Designing a minibinder for a YdhG-like protein

The target is a YdhG-like domain-containing protein from the Terrabacteria group.

Target sequence: MTKPTTIEAYLDTLSPERRTAIEAIGEVIRSVATDTTESISYDMPAFRTSDGRFVASYGAFKRHDSLFPASAAVIAALGDDVLPYVAGRGTFQFPADQPRPLALIRRIVQARVAELAAEPPRTSRRSNRSAAGRG

Starting binder sequence: MEEEKEEIFRRILREFDSKLRAYAEEAKDADKDERKEKKAEFFMFFEATRSFIRRYFGEEYAEEFERRYERRYEELIGESQ

Predicted structure:
């Protein structure tokens, strides 16, 4: 049982049809989340900012592809357009037997990036401990 | 603020613990594919909670949260492999 450690290895586990759909989703995320690094997290492709904040993850499952996270802020920003895809406990799910809504996925990722950009900065990221963790 | 902050933090932990248990219960009966997705969902929820705690309560509180819960999901579902 081999767990993928690279994006290419992950894609190699998919059927050709599922690979094509997942690659399209990944390209959309990559095109919007431009200042990020993509790697395998929790056995799936994931994007993080340079300072380590989680942006998005995606992957193929038996009957759908999933996009994480479906945060309250993203859902509120897009409203009814995304509600049919909200599932589980914070996931967007897109049925595998239908075209993936890539334009909507782009809007989801744009809203996620905006959500992260709106977060207030922490007080300091110093290497010494004098300001660590307490405001 | 210190007393109010502590009360809010403890409510966050209580609510997190309740959801952690719900995630674990659902995973125990899930097939392999569903279990994989539910694990990812839990860890996204874990990361979001830690980030919220770090932002509003500070690093020390986030580290305490992590110490308490980082392995708890896998312990509850018996997935120690």
């Amino acid at each position: 049982m081999t767990k993928p450690t690279t994006i290419e290895a992950y894609l190699d586990t998919l059927s050709p049809e599922r690979r094509t759909a997942i690659e399209a989703i990944g390209e959309v995320i990559r095109s919007v989340a431009t200042d990020t690094t993509e790697s395998i997290s929790y056995d799936m492709p994931a994007f993080r900012t340079s300072d380590g904040r989680f942006v998005a993850s995606y992957g193929a499952f038996k009957r759908h592809d999933s996009l994480f996270p479906a945060s309250a802020a993203v859902i509120a920003a897009l409203g009814d357009d995304v509600l049919p895809y909200v599932a589980g406990r914070g996931t967007f799910q897109f049925p595998a037997d239908q075209p993936r809504p890539l334009a909507l996925i782009r809007r989801i990722v744009q809203a996620r990036v905006a959500e992260l950009a709106a977060e207030p900065p922490r007080t300091s990221r110093r290497s010494n401990r004098s300001a660590a963790g307490r405001g | 603020m210190e007393e109010e902050k502590e009360e809010i933090f403890r409510r966050i932990l209580r609510e997190f613990d309740s959801k952690l248990r719900a995630y674990a219960e659902e995973a125990k009966d899930a097939d392999k594919d569903e279990r994989k997705e539910k694990k990812a969902e839990f860890f996204m929820f874990f990361e979001a909670t830690r980030s919220f705690i770090r932002r509003y309560f500070g690093e020390e509180y986030a580290e305490e949260f992590e110490r308490r819960y980082e392995r708890r999901y896998e312990e509850l579902i018996g997935e120690s492999q």

All structures and outcomes here are computed predictions, untested by experiment.

1. What does Y23I+A40G+F43V do to the starting binder, our first parent? Prediction: the modelled interface deteriorates sharply, and the edits are dropped. In the parent, Tyr23 lies against target Arg89 and hydrogen-bonds to its backbone, while binder Ala40 and Phe43 touch target Phe68 and Tyr42, respectively. With all three side chains smaller, the binder cannot be placed reliably. Lost packing is a plausible cause, but no single edit can be blamed.

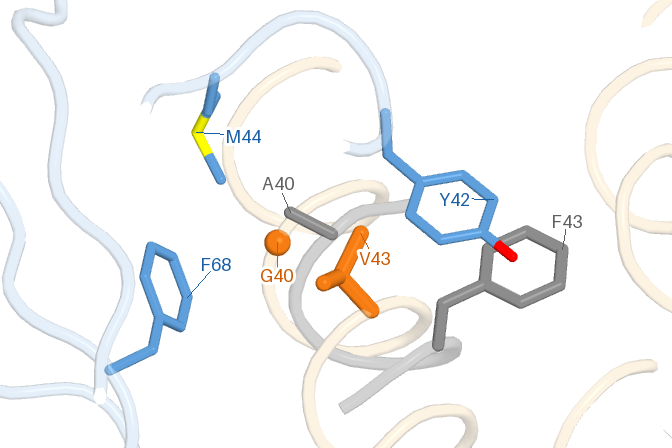
A40G+F43V with target Tyr42, Met44 and Phe68; in close-ups, old side chains are gray, new ones orange and target residues blue. Only one of the repeated predictions is pictured each time, with dashes for its possible hydrogen bonds; the description keeps to bonds found in a majority of the models.

2. How does the same parent respond to Y23Q+K32F+E60K? Prediction: the step is expected to be harmless but brings no gain, so the parent stays. Binder Gln23 still rests on target Arg89 without the backbone hydrogen bond, suggesting that this bond is dispensable. Binder positions 32 and 60 make no lasting contact with the target before or after.

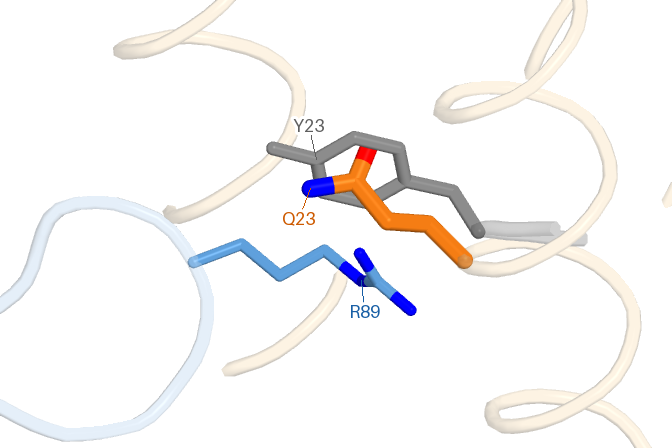
Y23Q with target Arg89.

3. What follows from D33I+E47M+R54E? Prediction: computed affinity decreases steeply, and the parent is kept. Its Asp33 touches target Phe61 and hydrogen-bonds to the Lys62 backbone. Binder Glu47 hydrogen-bonds to target Tyr42 and forms a salt bridge with Arg48, whereas binder Arg54 only grazes the target. The variant finds no dependable binding position, perhaps because isoleucine and methionine cannot replace the carboxylates' polar bonds.

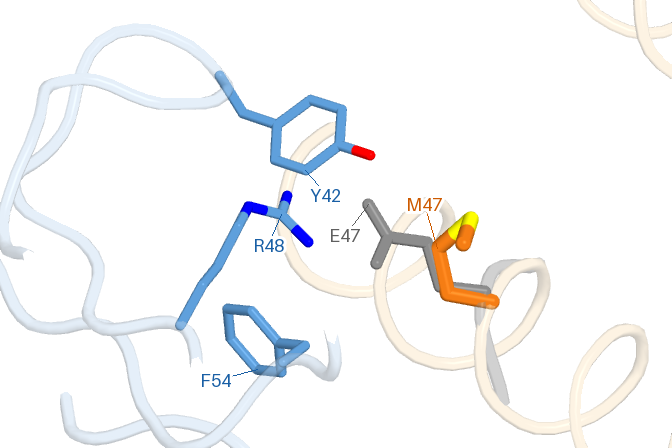
E47M overlaid on the parent's pose, with target Tyr42, Arg48 and Phe54.

4. What about D33S+R55E+F57L? Prediction: the step is expected to impair binding severely and is discarded. No clear bound arrangement emerges. Serine shortens binder residue 33, which meets target Lys62, and reversing the charge of binder Arg55 could turn its salt bridge with target Glu119 into repulsion. Binder Phe57 has no regular target partner in the parent.

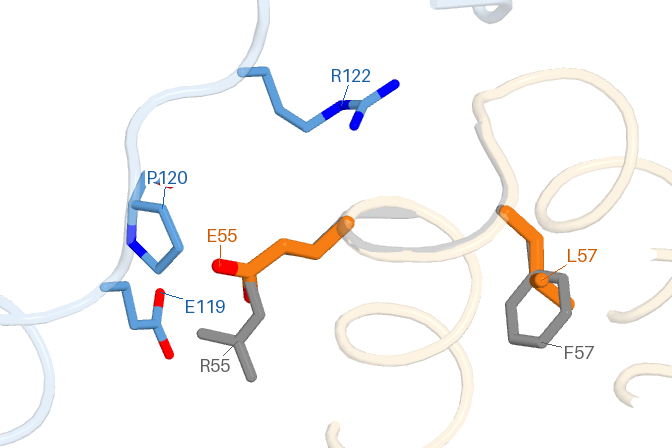
R55E+F57L overlaid on the parent's pose, with target Glu119, Pro120 and Arg122.

5. How does A22E+F45V+E59Y fare? Prediction: the modelled interface improves, and this design becomes the parent. None of the new side chains touches the target consistently, so their contacts do not explain the gain. The binder shifts, however: its Lys39 gains a salt bridge with target Asp43, while its Arg55 loses the one with target Glu119. The benefit may come indirectly from this repositioning.

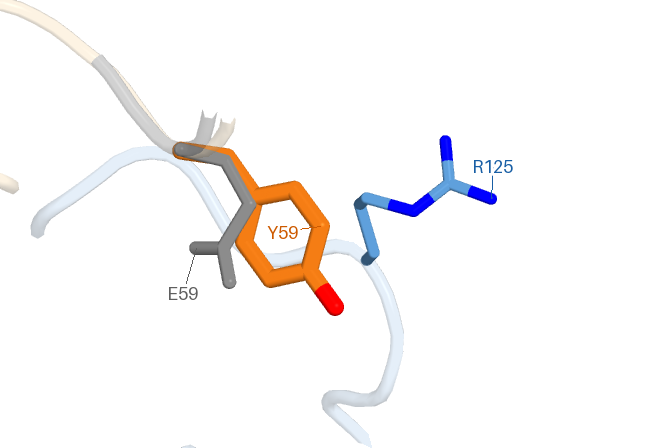
E59Y with target Arg125, the old binder overlaid on the new pose.

6. What happens with D33I+E41L+F42V? Prediction: modelled affinity decreases greatly, so the parent stands. Its Asp33 and Glu41 hydrogen-bond to the target backbone at Lys62 and Arg89, respectively, while its Phe42 makes no persistent contact. Hydrocarbon side chains cannot supply those bonds, which may be why the variant has no reliable placement.

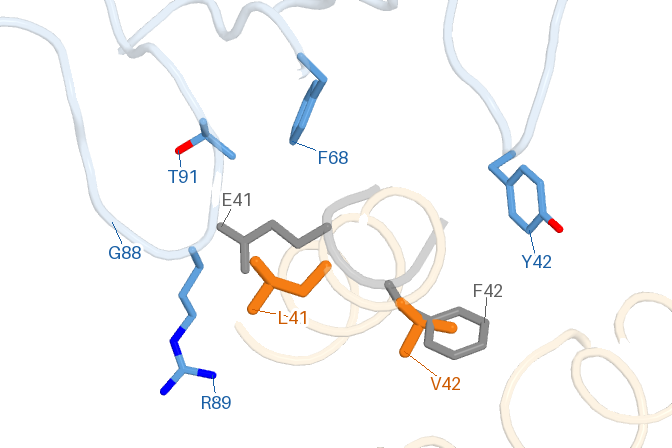
E41L+F42V with target Tyr42, Phe68, Gly88, Arg89 and Thr91.

7. Where does E37V+E41T+S51E lead? Prediction: the step is expected to be very harmful and is set aside. Binder Glu37 hydrogen-bonds to target His64, Ser66 and Gln93, which valine cannot do. The step also shortens binder Glu41, a partner of target Arg89, and charges the previously unengaged binder position 51. No trustworthy complex results. Valine and threonine both branch near the backbone, so they might also weaken the binder's second helix.

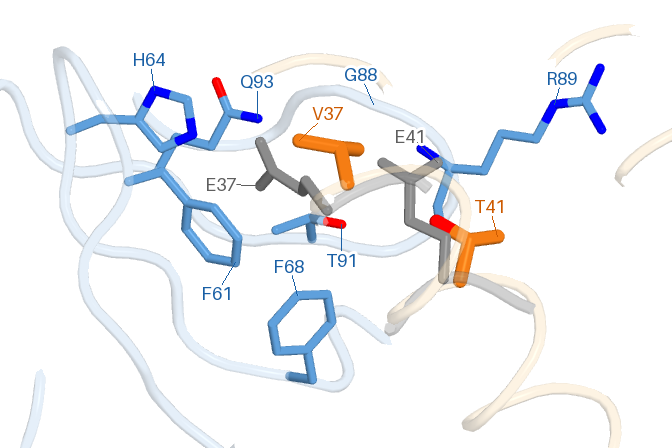
E37V+E41T overlaid on the parent's pose, with target His64, Arg89 and Gln93.

8. What is the effect of K36R+E37Y+F43A? Prediction: computed affinity is about unchanged, and the parent remains. In a shifted pose, binder Arg36 adds a hydrogen bond to the backbone of target Ala60. Binder Tyr37 keeps the bond to target Gln93, loses those to His64 and Ser66, and gains packing against Phe68. Binder Ala43 still reaches target Tyr42. The gains and losses may roughly cancel.

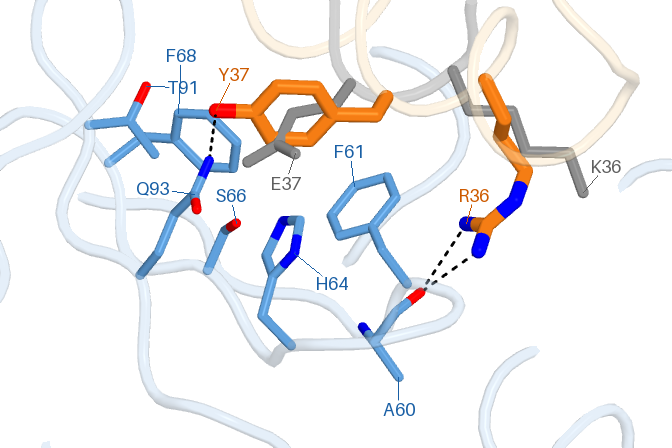
K36R+E37Y with target Ala60, Phe61, His64, Phe68 and Gln93.

9. How does K39L+R50F compare with the parent? Prediction: the modelled interface deteriorates, and neither edit is kept. Binder Lys39 and Arg50 sit near like charges, target Lys3 and Arg48, but Lys39 also forms a salt bridge with target Asp43. The binder moves, and neither hydrophobic replacement finds a lasting partner. Losing the salt bridge may cost more than relieving the repulsion saves.

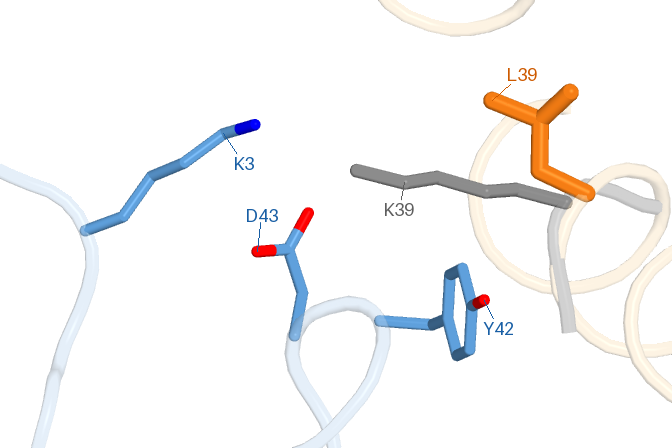
K39L with target Lys3, Tyr42 and Asp43.

10. What comes of E37Y+E41S+M44G? Prediction: computed affinity increases greatly, making this the new parent. Binder Tyr37 nestles against target Phe61, His64, Phe68 and Thr91 and hydrogen-bonds to Gln93. Binder Ser41 bonds to target Thr91, where glutamate reached the Arg89 backbone. Binder Gly44 only brushes the surface, where methionine lay against target Phe54 and Phe68. The pose shifts, bringing binder Val45 onto target Arg89 and binder Ala48 onto target Pro69. Since step 8 includes Tyr37 without a net gain, the smaller neighbours may be what lets the helix and its ring settle, though no edit is tested alone.

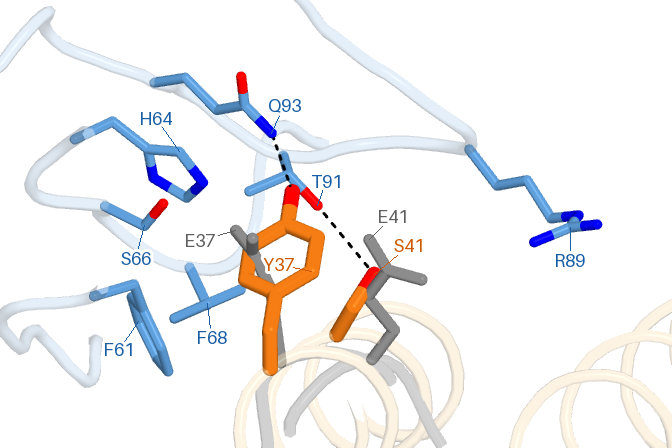
E37Y+E41S with target Phe61, His64, Phe68, Thr91 and Gln93.

11. What does Y23P+E26H+R54M do? Prediction: it is expected to impair binding greatly and is not carried forward. Binder Tyr23 and Glu26 hold target Arg89 through packing and a salt bridge, and both contacts vanish. Binder Met54 touches target Glu119 and Pro120 but lacks arginine's salt bridge to Glu119. The binder shifts, and its Ser41 loses the bond to target Thr91. Proline may also distort the first helix.

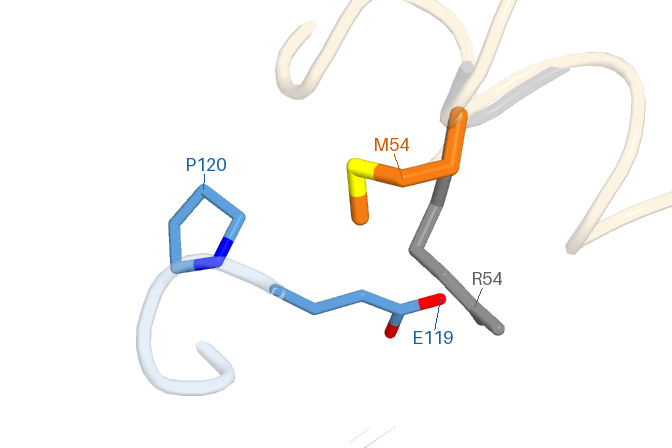
R54M with target Glu119 and Pro120, the old binder overlaid on the new pose.

12. How does the parent take Y23I+R55E? Prediction: the modelled interface deteriorates badly, and both edits are dropped. In the parent, Tyr23 rests on target Arg89, and binder Arg55 skims target Ala118, Glu119 and Pro120. The variant's position is uncertain. As in step 4, a new negative charge near target Glu119 may be repelled, although losing the tyrosine ring could also contribute.

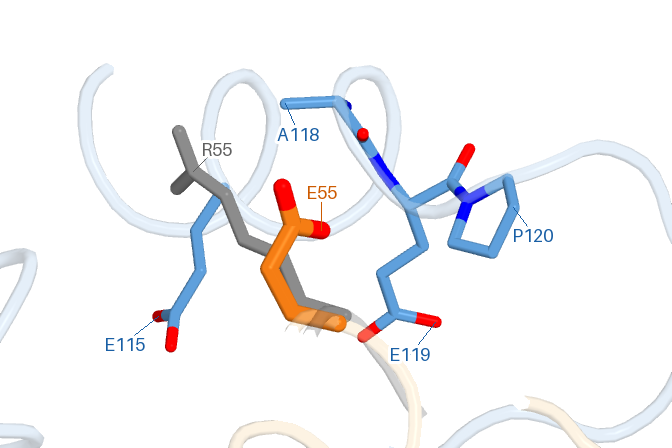
R55E overlaid on the parent's pose, with target Glu115, Ala118, Glu119 and Pro120.

13. What results from A40G+E60A? Prediction: the pair is expected to be helpful, and the variant becomes the parent. Binder Ala40 presses on target Met44 and Phe68, which glycine only grazes, while binder position 60 stays out of contact. Binder Asp33 gains packing with target Phe61, and binder Lys39 with target Tyr42 and Asp43. Removing a methyl group may let the helix fit more snugly. A40G also appears in step 1, so its companions or the different parent probably account for that loss.

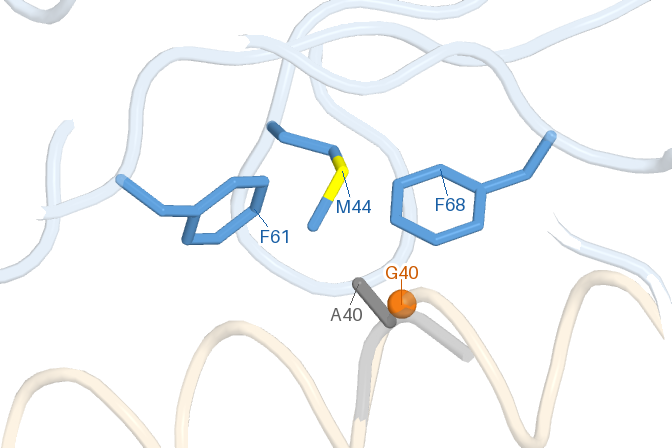
A40G with target Met44, Phe61 and Phe68.

14. What about D33E+S51F? Prediction: modelled affinity decreases sharply, leaving the parent in place. Binder Asp33 hydrogen-bonds to the backbone of target Lys62, and binder Ser51 now bonds to target Arg112 and Glu119. The variant adopts no convincing pose. Glutamate keeps the charge but may be too long, while phenylalanine cannot make serine's bonds and may crowd a charged patch.

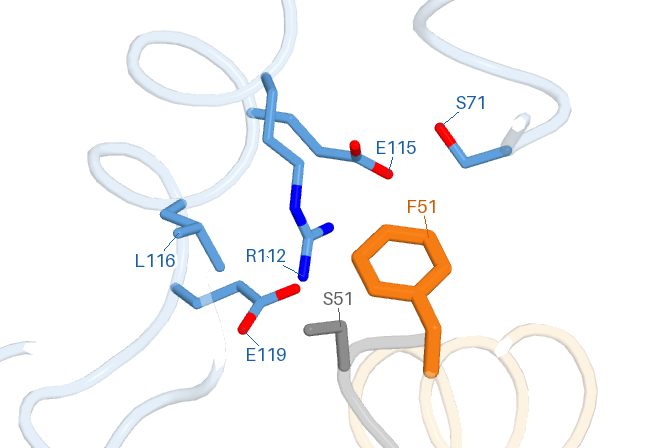
S51F with target Ser71, Arg112, Glu115, Leu116 and Glu119.

15. How does L20F+Y23I+K36L turn out? Prediction: the step is expected to be harmful, and the parent is retained. Binder Ile23 still touches target Arg89 but lacks tyrosine's hydrogen bond to its backbone. Binder Leu36 keeps lysine's contact with target Phe61 and adds target Met44. Binder position 20 has no stable target contact either way. Elsewhere, binder Ser41 leaves target Phe68 and Thr91 for the Arg89 backbone, possibly a poorer arrangement.

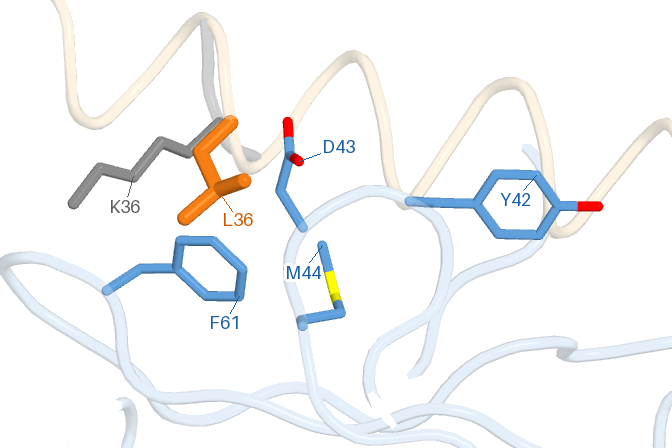
K36L with target Tyr42, Asp43, Met44 and Phe61.

16. What happens with K32Y+F43W? Prediction: the modelled interface deteriorates severely, and the edits are discarded. Binder Lys32 has no regular target partner, while binder Phe43 lies against target Tyr42. The variant cannot be positioned with confidence. Alanine at position 43 is tolerated in step 8, so tryptophan may be too bulky, though the new tyrosine cannot be ruled out.

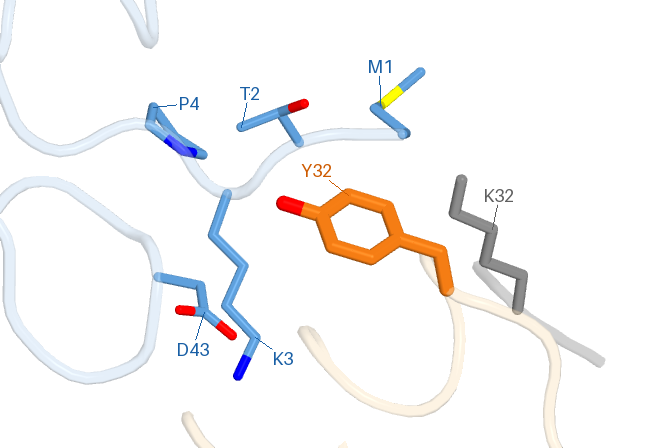
K32Y with target Met1, Thr2, Lys3, Pro4 and Asp43.

17. Where does K5E+K36L lead? Prediction: computed affinity holds roughly level, so the parent stays. Binder position 5 engages the target with neither side chain. Binder Leu36 keeps the contact with target Phe61 and adds target Asp43 and Met44, without evident benefit. This suggests that the loss in step 15 owes more to L20F or Y23I than to K36L.

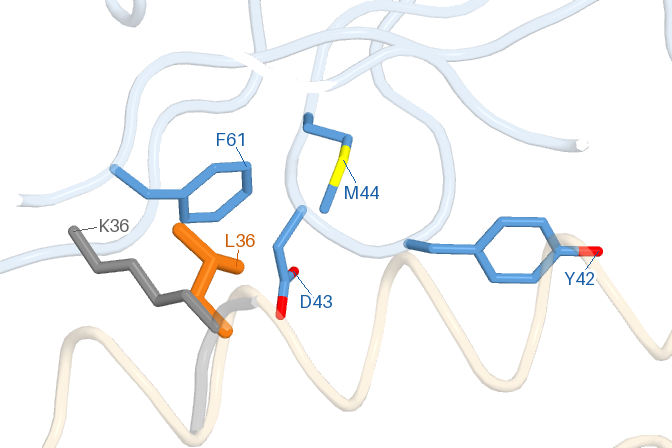
K36L with target Tyr42, Asp43, Met44 and Phe61.

The best design comes from step 13 and carries A22E+E37Y+A40G+E41S+M44G+F45V+E59Y+E60A. It is predicted to bind far better than the starting binder, and its interface is modelled with confidence.

Final binder sequence: MEEEKEEIFRRILREFDSKLREYAEEAKDADKDERKYKKGSFFGVFEATRSFIRRYFGYAYAEEFERRYERRYEELIGESQ

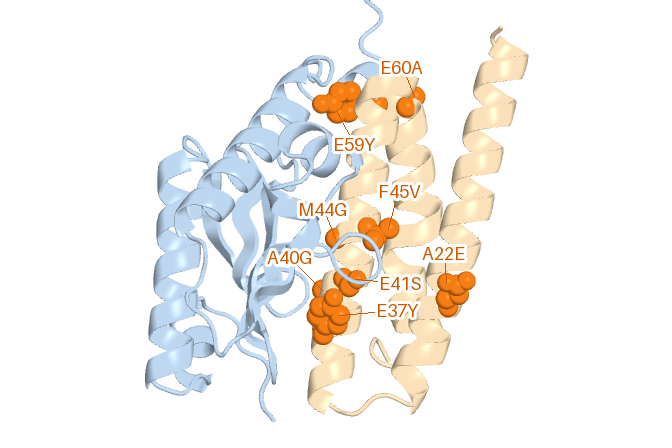
The whole final complex, with the target pale blue, the binder pale orange and side chains that differ from the start as orange spheres.

The predictions favor a binder whose second helix combines one aromatic anchor with small neighbours. Binder Tyr37 fits among target Phe61, His64, Phe68 and Gln93, accompanied by glycines at binder positions 40 and 44 and a serine at 41 that bonds to target Thr91. Modest hydrophobic side chains, binder Val45 and Ala48, meet target Arg89 and Pro69, and binder Tyr59 reaches target Pro120 from the third helix.

Around this core, the predictions favor keeping matched polar partners: binder Asp33 with the target Lys62 backbone, binder Lys39 with target Asp43, binder Glu47 with target Tyr42 and Arg48, and binder Ser51 and Arg54 with target Glu119. From the binder's first helix, Glu22, Tyr23 and Glu26 hold target Arg89. Binder position 36 is more permissive, accepting lysine, arginine or leucine.

Because the edits come in groups, the warnings are inferences. On the binder, the predictions argue against replacing Asp33, putting proline or isoleucine at 23, adding bulk at 43 or 51, placing a negative charge at 55, and trading salt bridges for hydrophobic side chains.